# Fitting an antibody to UPF0102 protein HMPREF9709_00868

A protein surface that mixes charged and aromatic side chains poses a chemical problem: a binder must cover the rings without stranding the charges away from water. UPF0102 protein HMPREF9709_00868, from Tissierellia, offers such a surface. The binder here is an antibody Fv, with heavy (HC) and light (LC) chains each numbered sequentially as shown, not by an antibody convention.

Target, possibly a single domain: MSNETKVTGRLGEEIASKFLKKHGYTILERNFTTNFAEADIIALYDDTIVIVEVKTRKNFEYTSASQSVNNIKQVKLKNLGLYYIDKWRLYDYNLRFDIIECYWQIKKINHIINAF

Starting Fv: VH: DVKLVESGGGLVKPGGSLKLSCAASGFTFEDYNMSWVRQTPEKRLEWVAIIFSLKGRTYYSDSVKGRFTISRDNAKNTLYLQMSSLKSEDTAMYYCTRGGSIGSDIPGFDYWGQGTSVTVSS VL: DIQMTQSPASLSASVGETVTITCRASGNILGLLAWYQQKQGKSPQLLVYNANNLADGVPSRFSGSGSGTQYSLKINSLQPEDFGSYYCQHGRGRVPTFGGGTKLEIK

Here is the predicted structure of the unmutated complex.
């Protein structure tokens, strides 16, 4: 991963975190890592634990990032969500998986709720 | 200081009923899952029941399901265990335990009370 | 439900020795394992959580390790106050279960 890609990705995660806070989410984790997966953001919204994948893009000229989380990564993130529930014993919470697309050149955010 | 104090144990005949209480202090009680764990005379530890903090959902071990009811009163910072149709195998020391909370620093059963003894004997 | 097999059931050791207690889970518990210490006449106390994190106030001579289905508690330089019983407990799923316990007796 290039230095520019790493810096842009970190900025995207920070922007996504601020966006979520502004919209009533509580940030629980940033870059939560297990032996089998990493979640960019884990957030709480009402009674729902939300695993958020952050995608940083230059502009809208590309296809929607919702298809950029392949089936293997989706399974890994679902297992990570279940692991998080086990770790903190959050069995009366809902679990949801979102994608936030950050378009840094045009400064636009697209929040895809229930992306997978 | 987190403190959990159980009460209500005693001697009861098979088929009888008993209600245990656990007074909690030193933390925001309503934010935590709470459990009962018992220790048999053979020193085995057995989880009995849990009540969750968010929606108050309850789960029971198979050995007590249908006979025991866990409940909480958040205004009084008190956890309860209503035991009915008691059997000799329910004889144990009953511990109140603090479970997980969202964003808690230490998951698991991080605080235990001193226990209250229940003896079921003919 | 995942079952925990704890060994040994009983252990005798001298002060200053290093001892190891093990737990085996019947399925992968992803490091979601706790260790409890119970001294004679007292309630259990959390010693280790998430396999290798020491609870507050636990001496550094205690350490936890393991992954998957096999986990260990190690006590370096055994002290008289370490006498008692030790229990593992998995935290995977709604129904936690405990190991059968290890009674640690000091020679």
């Amino acid at each position: 991963m290039s230095n520019e890609t790493k810096v842009t990705g970190r900025l995207g995660e920070e922007i996504a975190s601020k966006f979520l806070k502004k919209h009533g989410y509580t940030i629980l984790e940033r870059n939560f890592t297990t032996n089998f997966a990493e979640a960019d953001i884990i957030a709480l919204y009402d009674d729902t634990i939300v695993i958020v994948e952050v995608k940083t893009r230059k502009n809208f000229e590309y296809t929607s990032a919702s298809q950029s989380v392949n089936n293997i990564k989706q399974v890994k993130l679902k297992n990570l969500g279940l692991y998080y529930i086990d770790k903190w014993r959050l069995y009366d919470y809902n679990l949801r998986f979102d994608i936030i697309e950050c378009y840094w050149q045009i400064k636009k955010i697209n929040h895809i709720i229930n992306a997978f | 200081d987190v403190k959990l104090v159980e009460s209500g144990g005693g001697l009861v005949k098979p088929g009888g009923s008993l209600k245990l209480s656990c007074a909690a202090s030193g933390f925001t009680f309503e934010d935590y899952n709470m459990s009962w764990v018992r220790q048999t005379p053979e020193k085995r530890l057995e989880w009995v029941a849990i009540i969750f903090s968010l929606k108050g959902r309850t789960y029971y071990s198979d050995s007590v399901k249908g006979r025991f009811t866990i409940s909480r009163d958040n205004a009084k910072n008190t956890l309860y265990l209503q035991m009915s149709s008691l059997k000799s195998e329910d004889t144990a020391m009953y511990y109140c335990t603090r479970g997980g909370s969202i964003g808690s620093d230490i998951p698991g059963f991080d605080y235990w009370g001193q226990g209250t003894s229940v003896t079921v004997s003919s | 439900d995942i079952q925990m097999t704890q060994s040994p059931a009983s252990l005798s050791a001298s002060v200053g020795e290093t001892v190891t207690i093990t737990c085996r889970a019947s399925g992968n518990i992803l490091g979601l394992l706790a260790w409890y210490q119970q001294k004679q006449g007292k309630s259990p106390q959390l010693l280790v959580y998430n396999a290798n994190n020491l609870a507050d106030g636990v001496p550094s001579r205690f350490s936890g390790s393991g992954s998957g289905t096999q986990y260990s508690l190690k006590i370096n330089s055994l002290q008289p106050e370490d006498f008692g019983s030790y229990y593992c407990q998995h935290g995977r799923g709604r129904v936690p279960t405990f190991g059968g316990g290890t009674k640690l007796e000091i020679k």

Every structure, and every judgment that binding rises or falls, is computed rather than measured. At each step a script mutates the incumbent, the best design so far. Initially, HC CDR-H2 meets target Asp47 and Tyr91 to Tyr93, CDR-H3 lies against target Trp88 and nearby leucines, and the LC reaches target residues from Tyr83 to Tyr91.

## Step 1

The mutations are HC phenylalanine 52 to methionine, leucine 54 to glutamate, aspartate 105 to tyrosine and proline 107 to alanine. Predicted binding is severely impaired, and the incumbent stays.

No reliable pose emerges, so only the old contacts offer clues. HC Leu54 rests against target Asp47, Asp92 and Tyr93, where a glutamate could be repelled by both acids. HC Phe52 packs against target Tyr91 and Asp92, and HC Pro107 against target Trp88. No single mutation can be blamed.

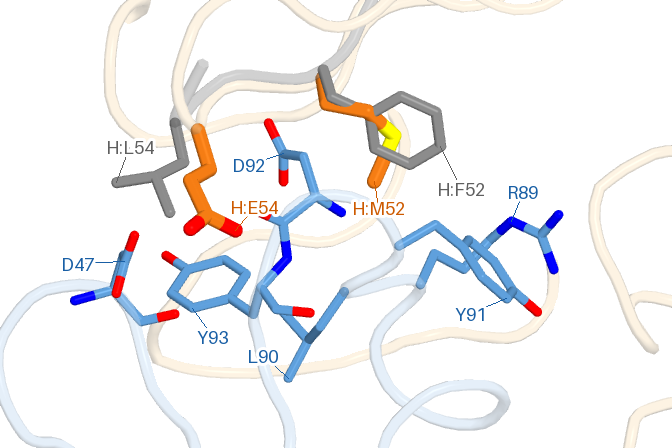
HC leucine 54 to glutamate and phenylalanine 52 to methionine, overlaid on the earlier pose near target Asp47, Tyr91, Asp92 and Tyr93, with old side chains gray, new ones orange and target residues blue. In every panel, a dashed line is a polar contact in that particular model; a bond that most other predictions lack is treated as absent in the text.

## Step 2

HC phenylalanine 52 to histidine joins LC asparagine 50 to tyrosine and arginine 94 to leucine. The modelled interaction loses strength against the incumbent, and the variant is dropped.

Its placement is uncertain. HC Phe52 and LC Arg94 both lie against target Tyr91 in the incumbent, so two of that ring's partners change together. LC Asn50 only grazes target Lys87.

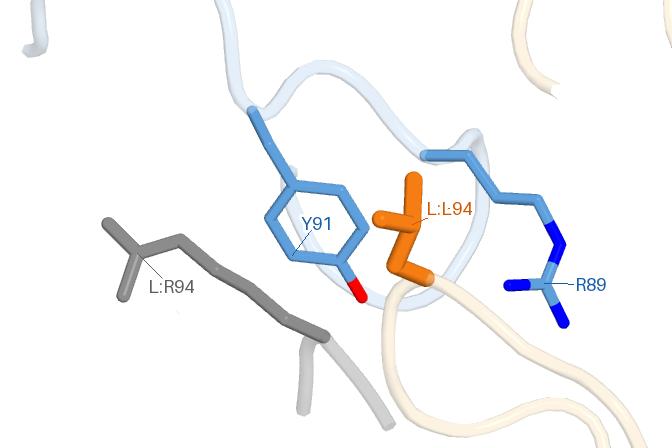
LC arginine 94 to leucine, with target Arg89 and Tyr91.

## Step 3

This step makes HC lysine 55 to phenylalanine, arginine 57 to lysine and proline 107 to serine. Predicted binding probably deteriorates sharply, and none is kept.

The variant has no dependable pose. HC Lys55 forms a salt bridge with target Asp47, which phenylalanine cannot supply. That is a plausible cost, although the contacts of HC 57 with target Asp92 and HC 107 with target Trp88 may also suffer.

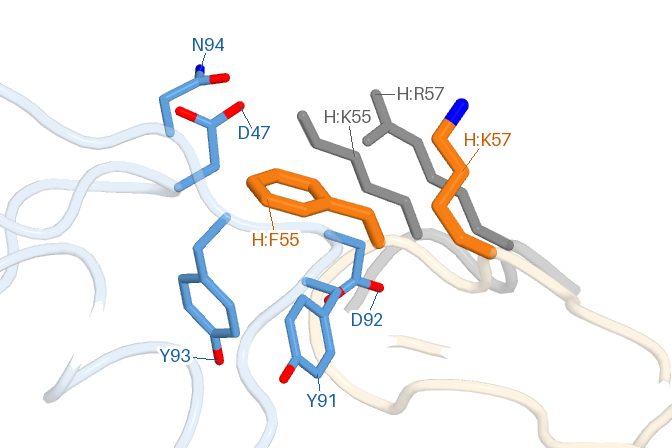
HC lysine 55 to phenylalanine and arginine 57 to lysine, overlaid on the earlier pose near target Asp47, Asp92 and Tyr93.

## Step 4

HC lysine 55 to methionine accompanies LC leucine 30 to phenylalanine and glycine 93 to alanine. The modelled interface is plausibly less stable, so the incumbent remains.

Again the pose is unresolved. Methionine has roughly lysine's shape but no charge for target Asp47. The LC Gly93 backbone hydrogen-bonds to target Asp86, Arg89 and Tyr91, an approach that a methyl group might hinder. LC Leu30's packing on target Tyr83 is also at stake.

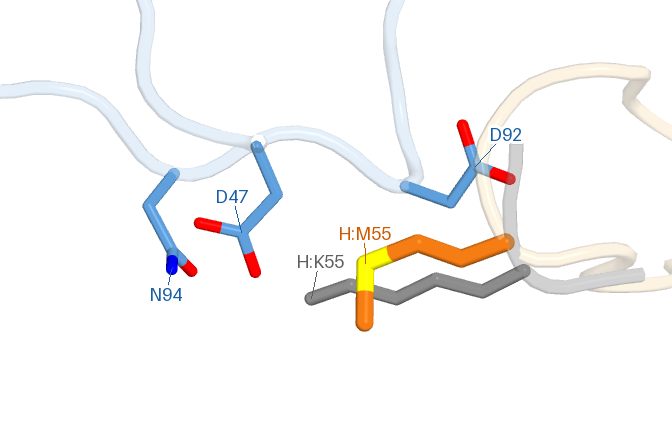
HC lysine 55 to methionine, overlaid on the earlier pose near target Asp47, Asp92 and Asn94.

## Step 5

The sole mutation is LC proline 96 to aspartate. Predicted binding is improved, and this variant becomes the incumbent.

Proline only brushes target Arg89, whereas aspartate forms a salt bridge with it, the likely source of the gain. The pose also shifts. HC Phe52 moves from target Tyr91 and Asp92 onto Arg89, HC Leu54 reaches target Leu44, and HC Arg57 meets target Tyr93. HC Asn33 gives up its hydrogen bond to the target Arg89 backbone.

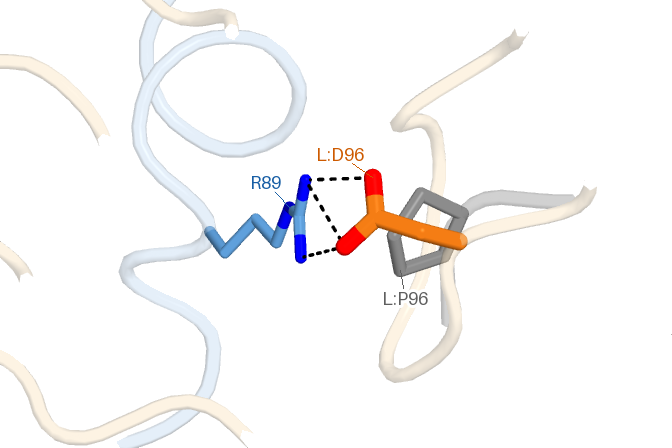
LC proline 96 to aspartate beside target Arg89, with the old binder overlaid on the new pose.

## Step 6

HC leucine 54 to valine, glycine 100 to arginine and serine 104 to alanine come with LC leucine 30 to phenylalanine. The predicted interaction loses much of its strength, and the set is discarded.

No trustworthy pose results. Valine shortens the HC side chain covering target Leu44 and Tyr93. Arginine may crowd target Trp88, which HC 100 and 104 skim, and phenylalanine may do likewise at target Tyr83 and Asp86.

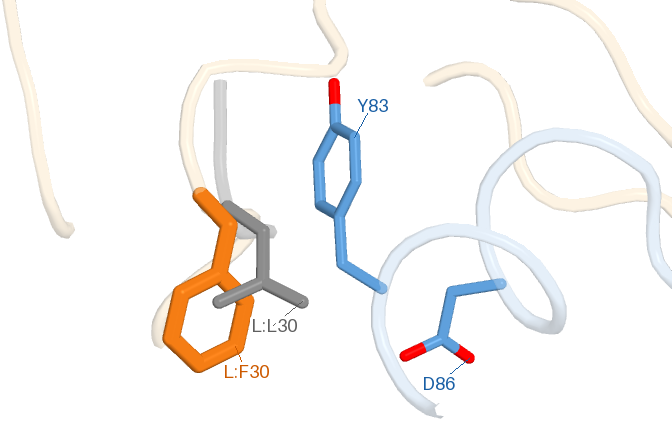
LC leucine 30 to phenylalanine, overlaid on the earlier pose near target Tyr83 and Asp86.

## Step 7

LC glycine 91 to glutamate is tested alone. In the model, binding probably deteriorates, and the incumbent stands.

The backbone hydrogen bond to target Arg89 survives, but the new acid makes no salt bridge. The pose shifts, restoring some starting contacts while separating HC Leu54 from target Leu44, HC Arg57 from target Tyr93 and HC Ile102 from target Trp88. That lost packing may explain the decline.

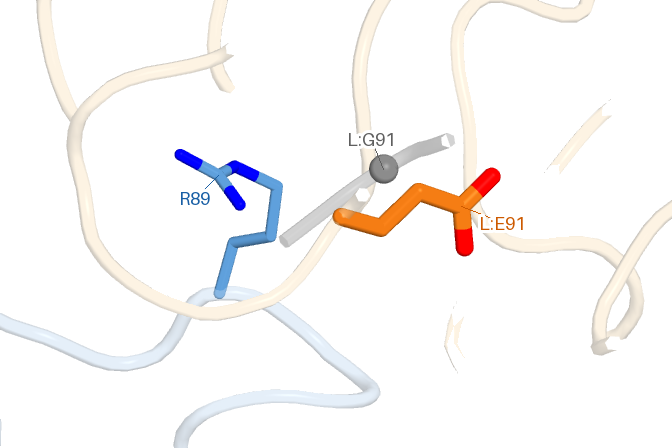
LC glycine 91 to glutamate, with target Arg89.

## Step 8

The mutations are HC isoleucine 50 to threonine, HC lysine 55 to isoleucine and LC arginine 94 to isoleucine. The computed interface is plausibly far less stable, and the variant is set aside.

Its pose is undetermined, but two salt bridges become impossible: HC 55 with target Asp47, and LC 94 with target Asp92. Their loss seems a likelier cause than the change at HC 50, which scarcely reaches target Arg89.

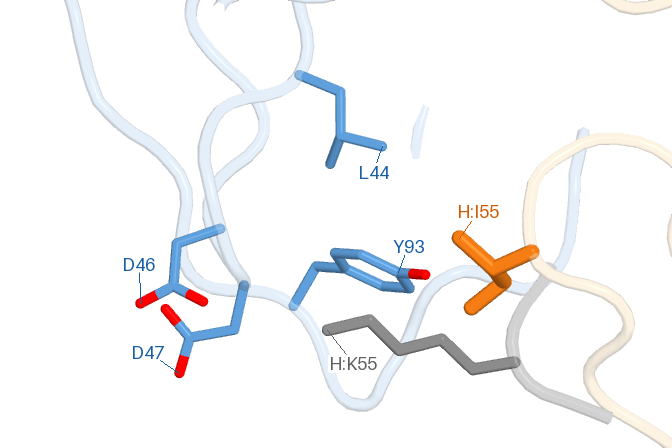
HC lysine 55 to isoleucine, with target Leu44, Asp46, Asp47 and Tyr93.

## Step 9

HC phenylalanine 52 to leucine, lysine 55 to arginine and proline 107 to serine join LC glycine 91 to glutamate. Predicted binding is improved, and all four are carried forward.

HC Arg55 keeps the salt bridge to target Asp47, hydrogen-bonds to the target Asp46 backbone and packs against target Tyr93, as suits a broad, flat guanidinium group. HC Leu52 still covers target Arg89, now joined by HC Ile50 and Tyr59.

There are losses too. HC Ser107 leaves target Lys87 and Trp88, LC Glu91 only grazes target Asp86 and Arg89, HC Arg57 leaves target Tyr93, and LC Arg94 loses its bridge to target Asp92. HC Arg55 is an attractive explanation for the gain, but is not isolated. LC Glu91, unfavorable alone, may simply be a passenger.

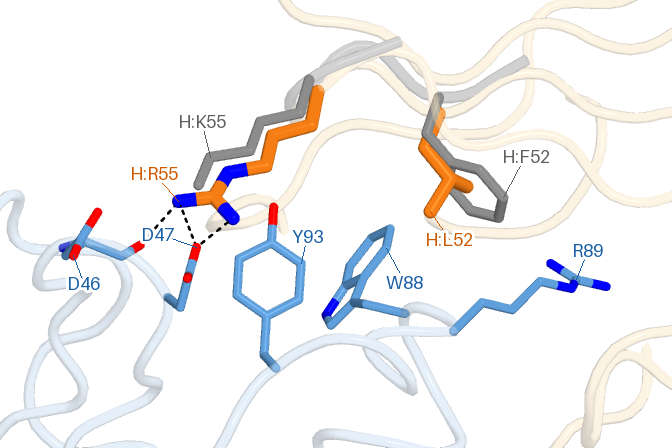
HC lysine 55 to arginine and phenylalanine 52 to leucine, with target Asp46, Asp47, Arg89 and Tyr93.

## Step 10

This step pairs HC aspartate 31 to lysine with asparagine 33 to aspartate. The modelled interaction gains strength over the incumbent, and both are kept.

The contacts do not explain why. HC 31 has no consistent target partner before or after, and HC 33 remains at the fringe of target Trp88.

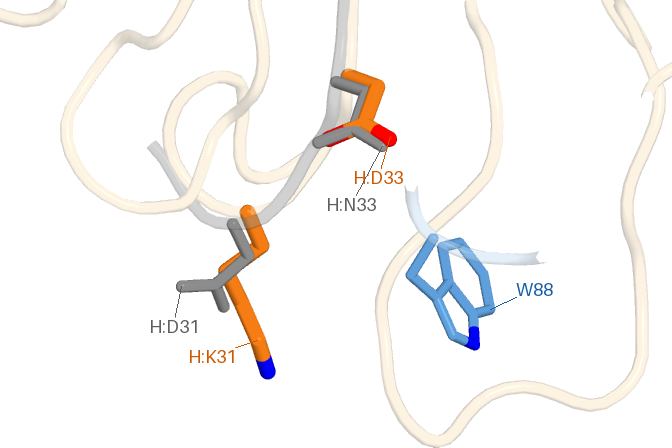
HC asparagine 33 to aspartate and aspartate 31 to lysine, with target Trp88.

## Step 11

HC leucine 52 to glutamate, glycine 100 to methionine and isoleucine 102 to leucine accompany LC aspartate 96 to glutamate. Predicted binding probably deteriorates greatly, and the incumbent is retained.

No convincing pose is found. Around target Arg89, the mutations replace nonpolar cover with an acid and lengthen the salt-bridge partner. They also reshape HC 102, which packs against target Leu28 and Trp88, and add bulk beside that tryptophan. Either region could be responsible.

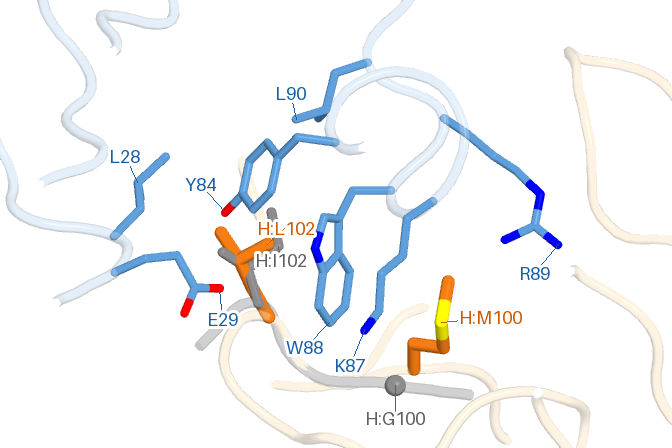
HC isoleucine 102 to leucine and glycine 100 to methionine, with target Leu28, Trp88 and Arg89.

## Step 12

The mutations are HC threonine 58 to proline, HC isoleucine 106 to serine and LC arginine 94 to lysine. The predicted interface is plausibly more stable, making this the incumbent.

LC Lys94 preserves both the positive charge and the packing on target Tyr91. HC Ser106 newly brushes target Trp88, while HC 58 stays out of steady contact. Such small differences leave the gain unexplained.

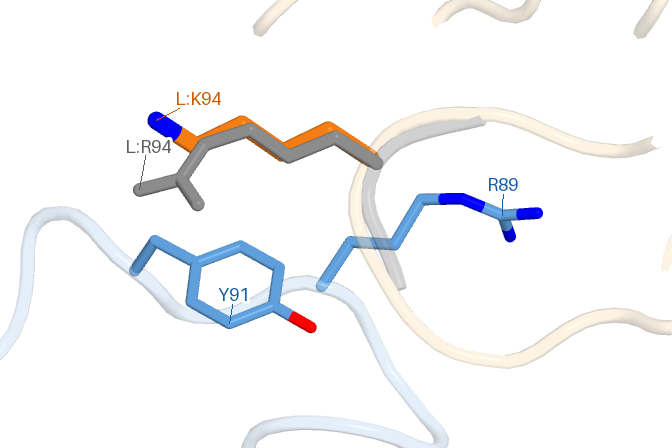
LC arginine 94 to lysine, with target Arg89 and Tyr91.

## Step 13

HC leucine 54 to valine is now made alone. Predicted binding is impaired, so leucine stays.

Valine still touches target Tyr93 but no longer reaches target Leu44. Next door, HC Arg55 trades its salt bridge with target Asp47 for simple packing. A new contact between HC Ile102 and target Leu90 apparently cannot compensate, suggesting that leucine's extra length matters.

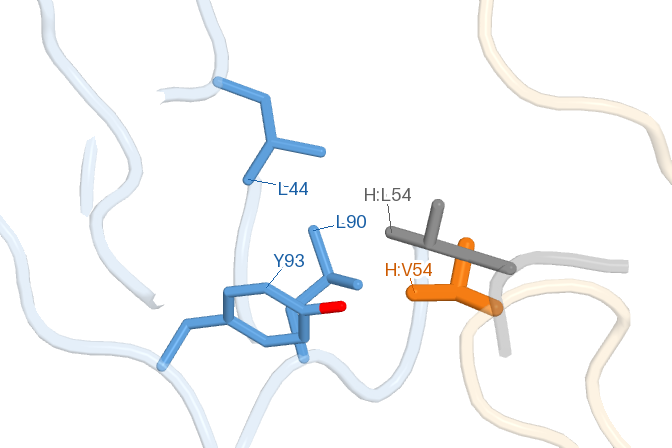
HC leucine 54 to valine, with target Leu44, Leu90 and Tyr93.

## Step 14

HC arginine 57 to glutamate and serine 101 to alanine join LC leucine 32 to lysine. The computed interaction loses considerable strength against the incumbent, and the variant is dropped.

The pose is unreliable, but two repulsions are plausible. HC Glu57 would face target Asp92, arginine's salt-bridge partner. LC Lys32 would put a positive charge where leucine packs against target Tyr83 and Lys87. HC Ser101 makes only marginal contact with target Trp88.

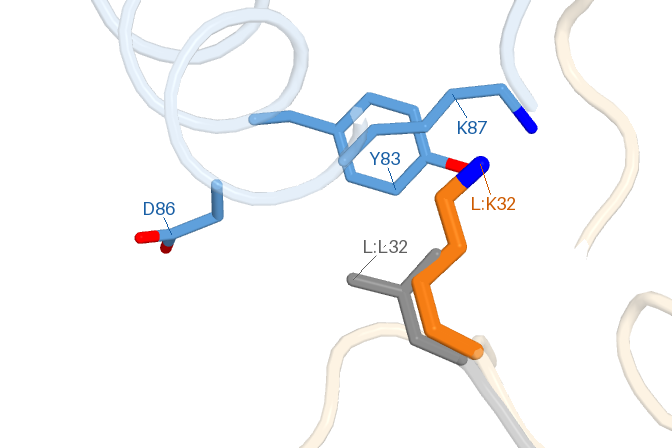
LC leucine 32 to lysine, overlaid on the earlier pose near target Tyr83, Asp86 and Lys87.

## The resulting design

The best design is the step 12 variant, which carries the mutations of steps 5, 9, 10 and 12. It is predicted to bind far better than the starting Fv, with a confidently modelled interface.

Final Fv: VH: DVKLVESGGGLVKPGGSLKLSCAASGFTFEKYDMSWVRQTPEKRLEWVAIILSLRGRPYYSDSVKGRFTISRDNAKNTLYLQMSSLKSEDTAMYYCTRGGSIGSDSSGFDYWGQGTSVTVSS VL: DIQMTQSPASLSASVGETVTITCRASGNILGLLAWYQQKQGKSPQLLVYNANNLADGVPSRFSGSGSGTQYSLKINSLQPEDFGSYYCQHERGKVDTFGGGTKLEIK

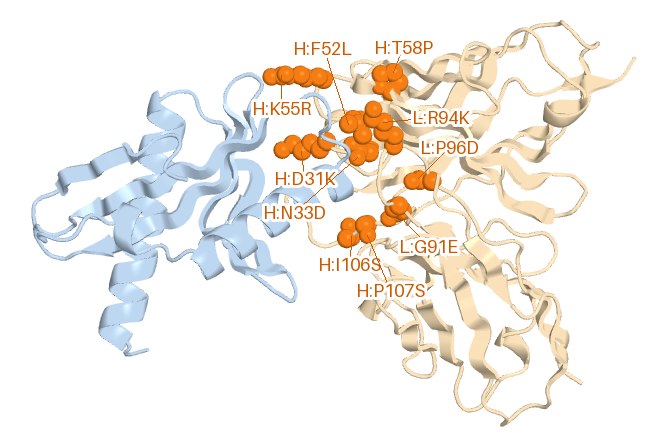
The final complex, with the target pale blue, the binder pale orange and side chains that differ from the start as orange spheres.

## What this target wants

The predictions favor surrounding target Arg89 with an aspartate at LC 96, packing from HC Ile50, Leu52 and Tyr59, and a backbone hydrogen bond from LC Gly93. They favor positive partners for the target's acids: HC Arg55 for Asp47, HC Arg57 for Asp92 and LC Arg92 for Asp86.

Between these charges, the models favor aliphatic cover: HC Leu54 on target Leu44 and Tyr93, HC Ile102 on target Leu28 and Trp88, and LC Leu30 and Leu32 on helical target Tyr83. A long, basic side chain at LC 94 lies against target Tyr91.

The clearest predicted liabilities are shortening HC 54 to valine and introducing LC Glu91 on its own. Uncharged residues at HC 55 or LC 94, acids at HC 52, 54 or 57, and added bulk at HC 100 or LC 30 also appear best avoided, though each was tried only alongside other mutations.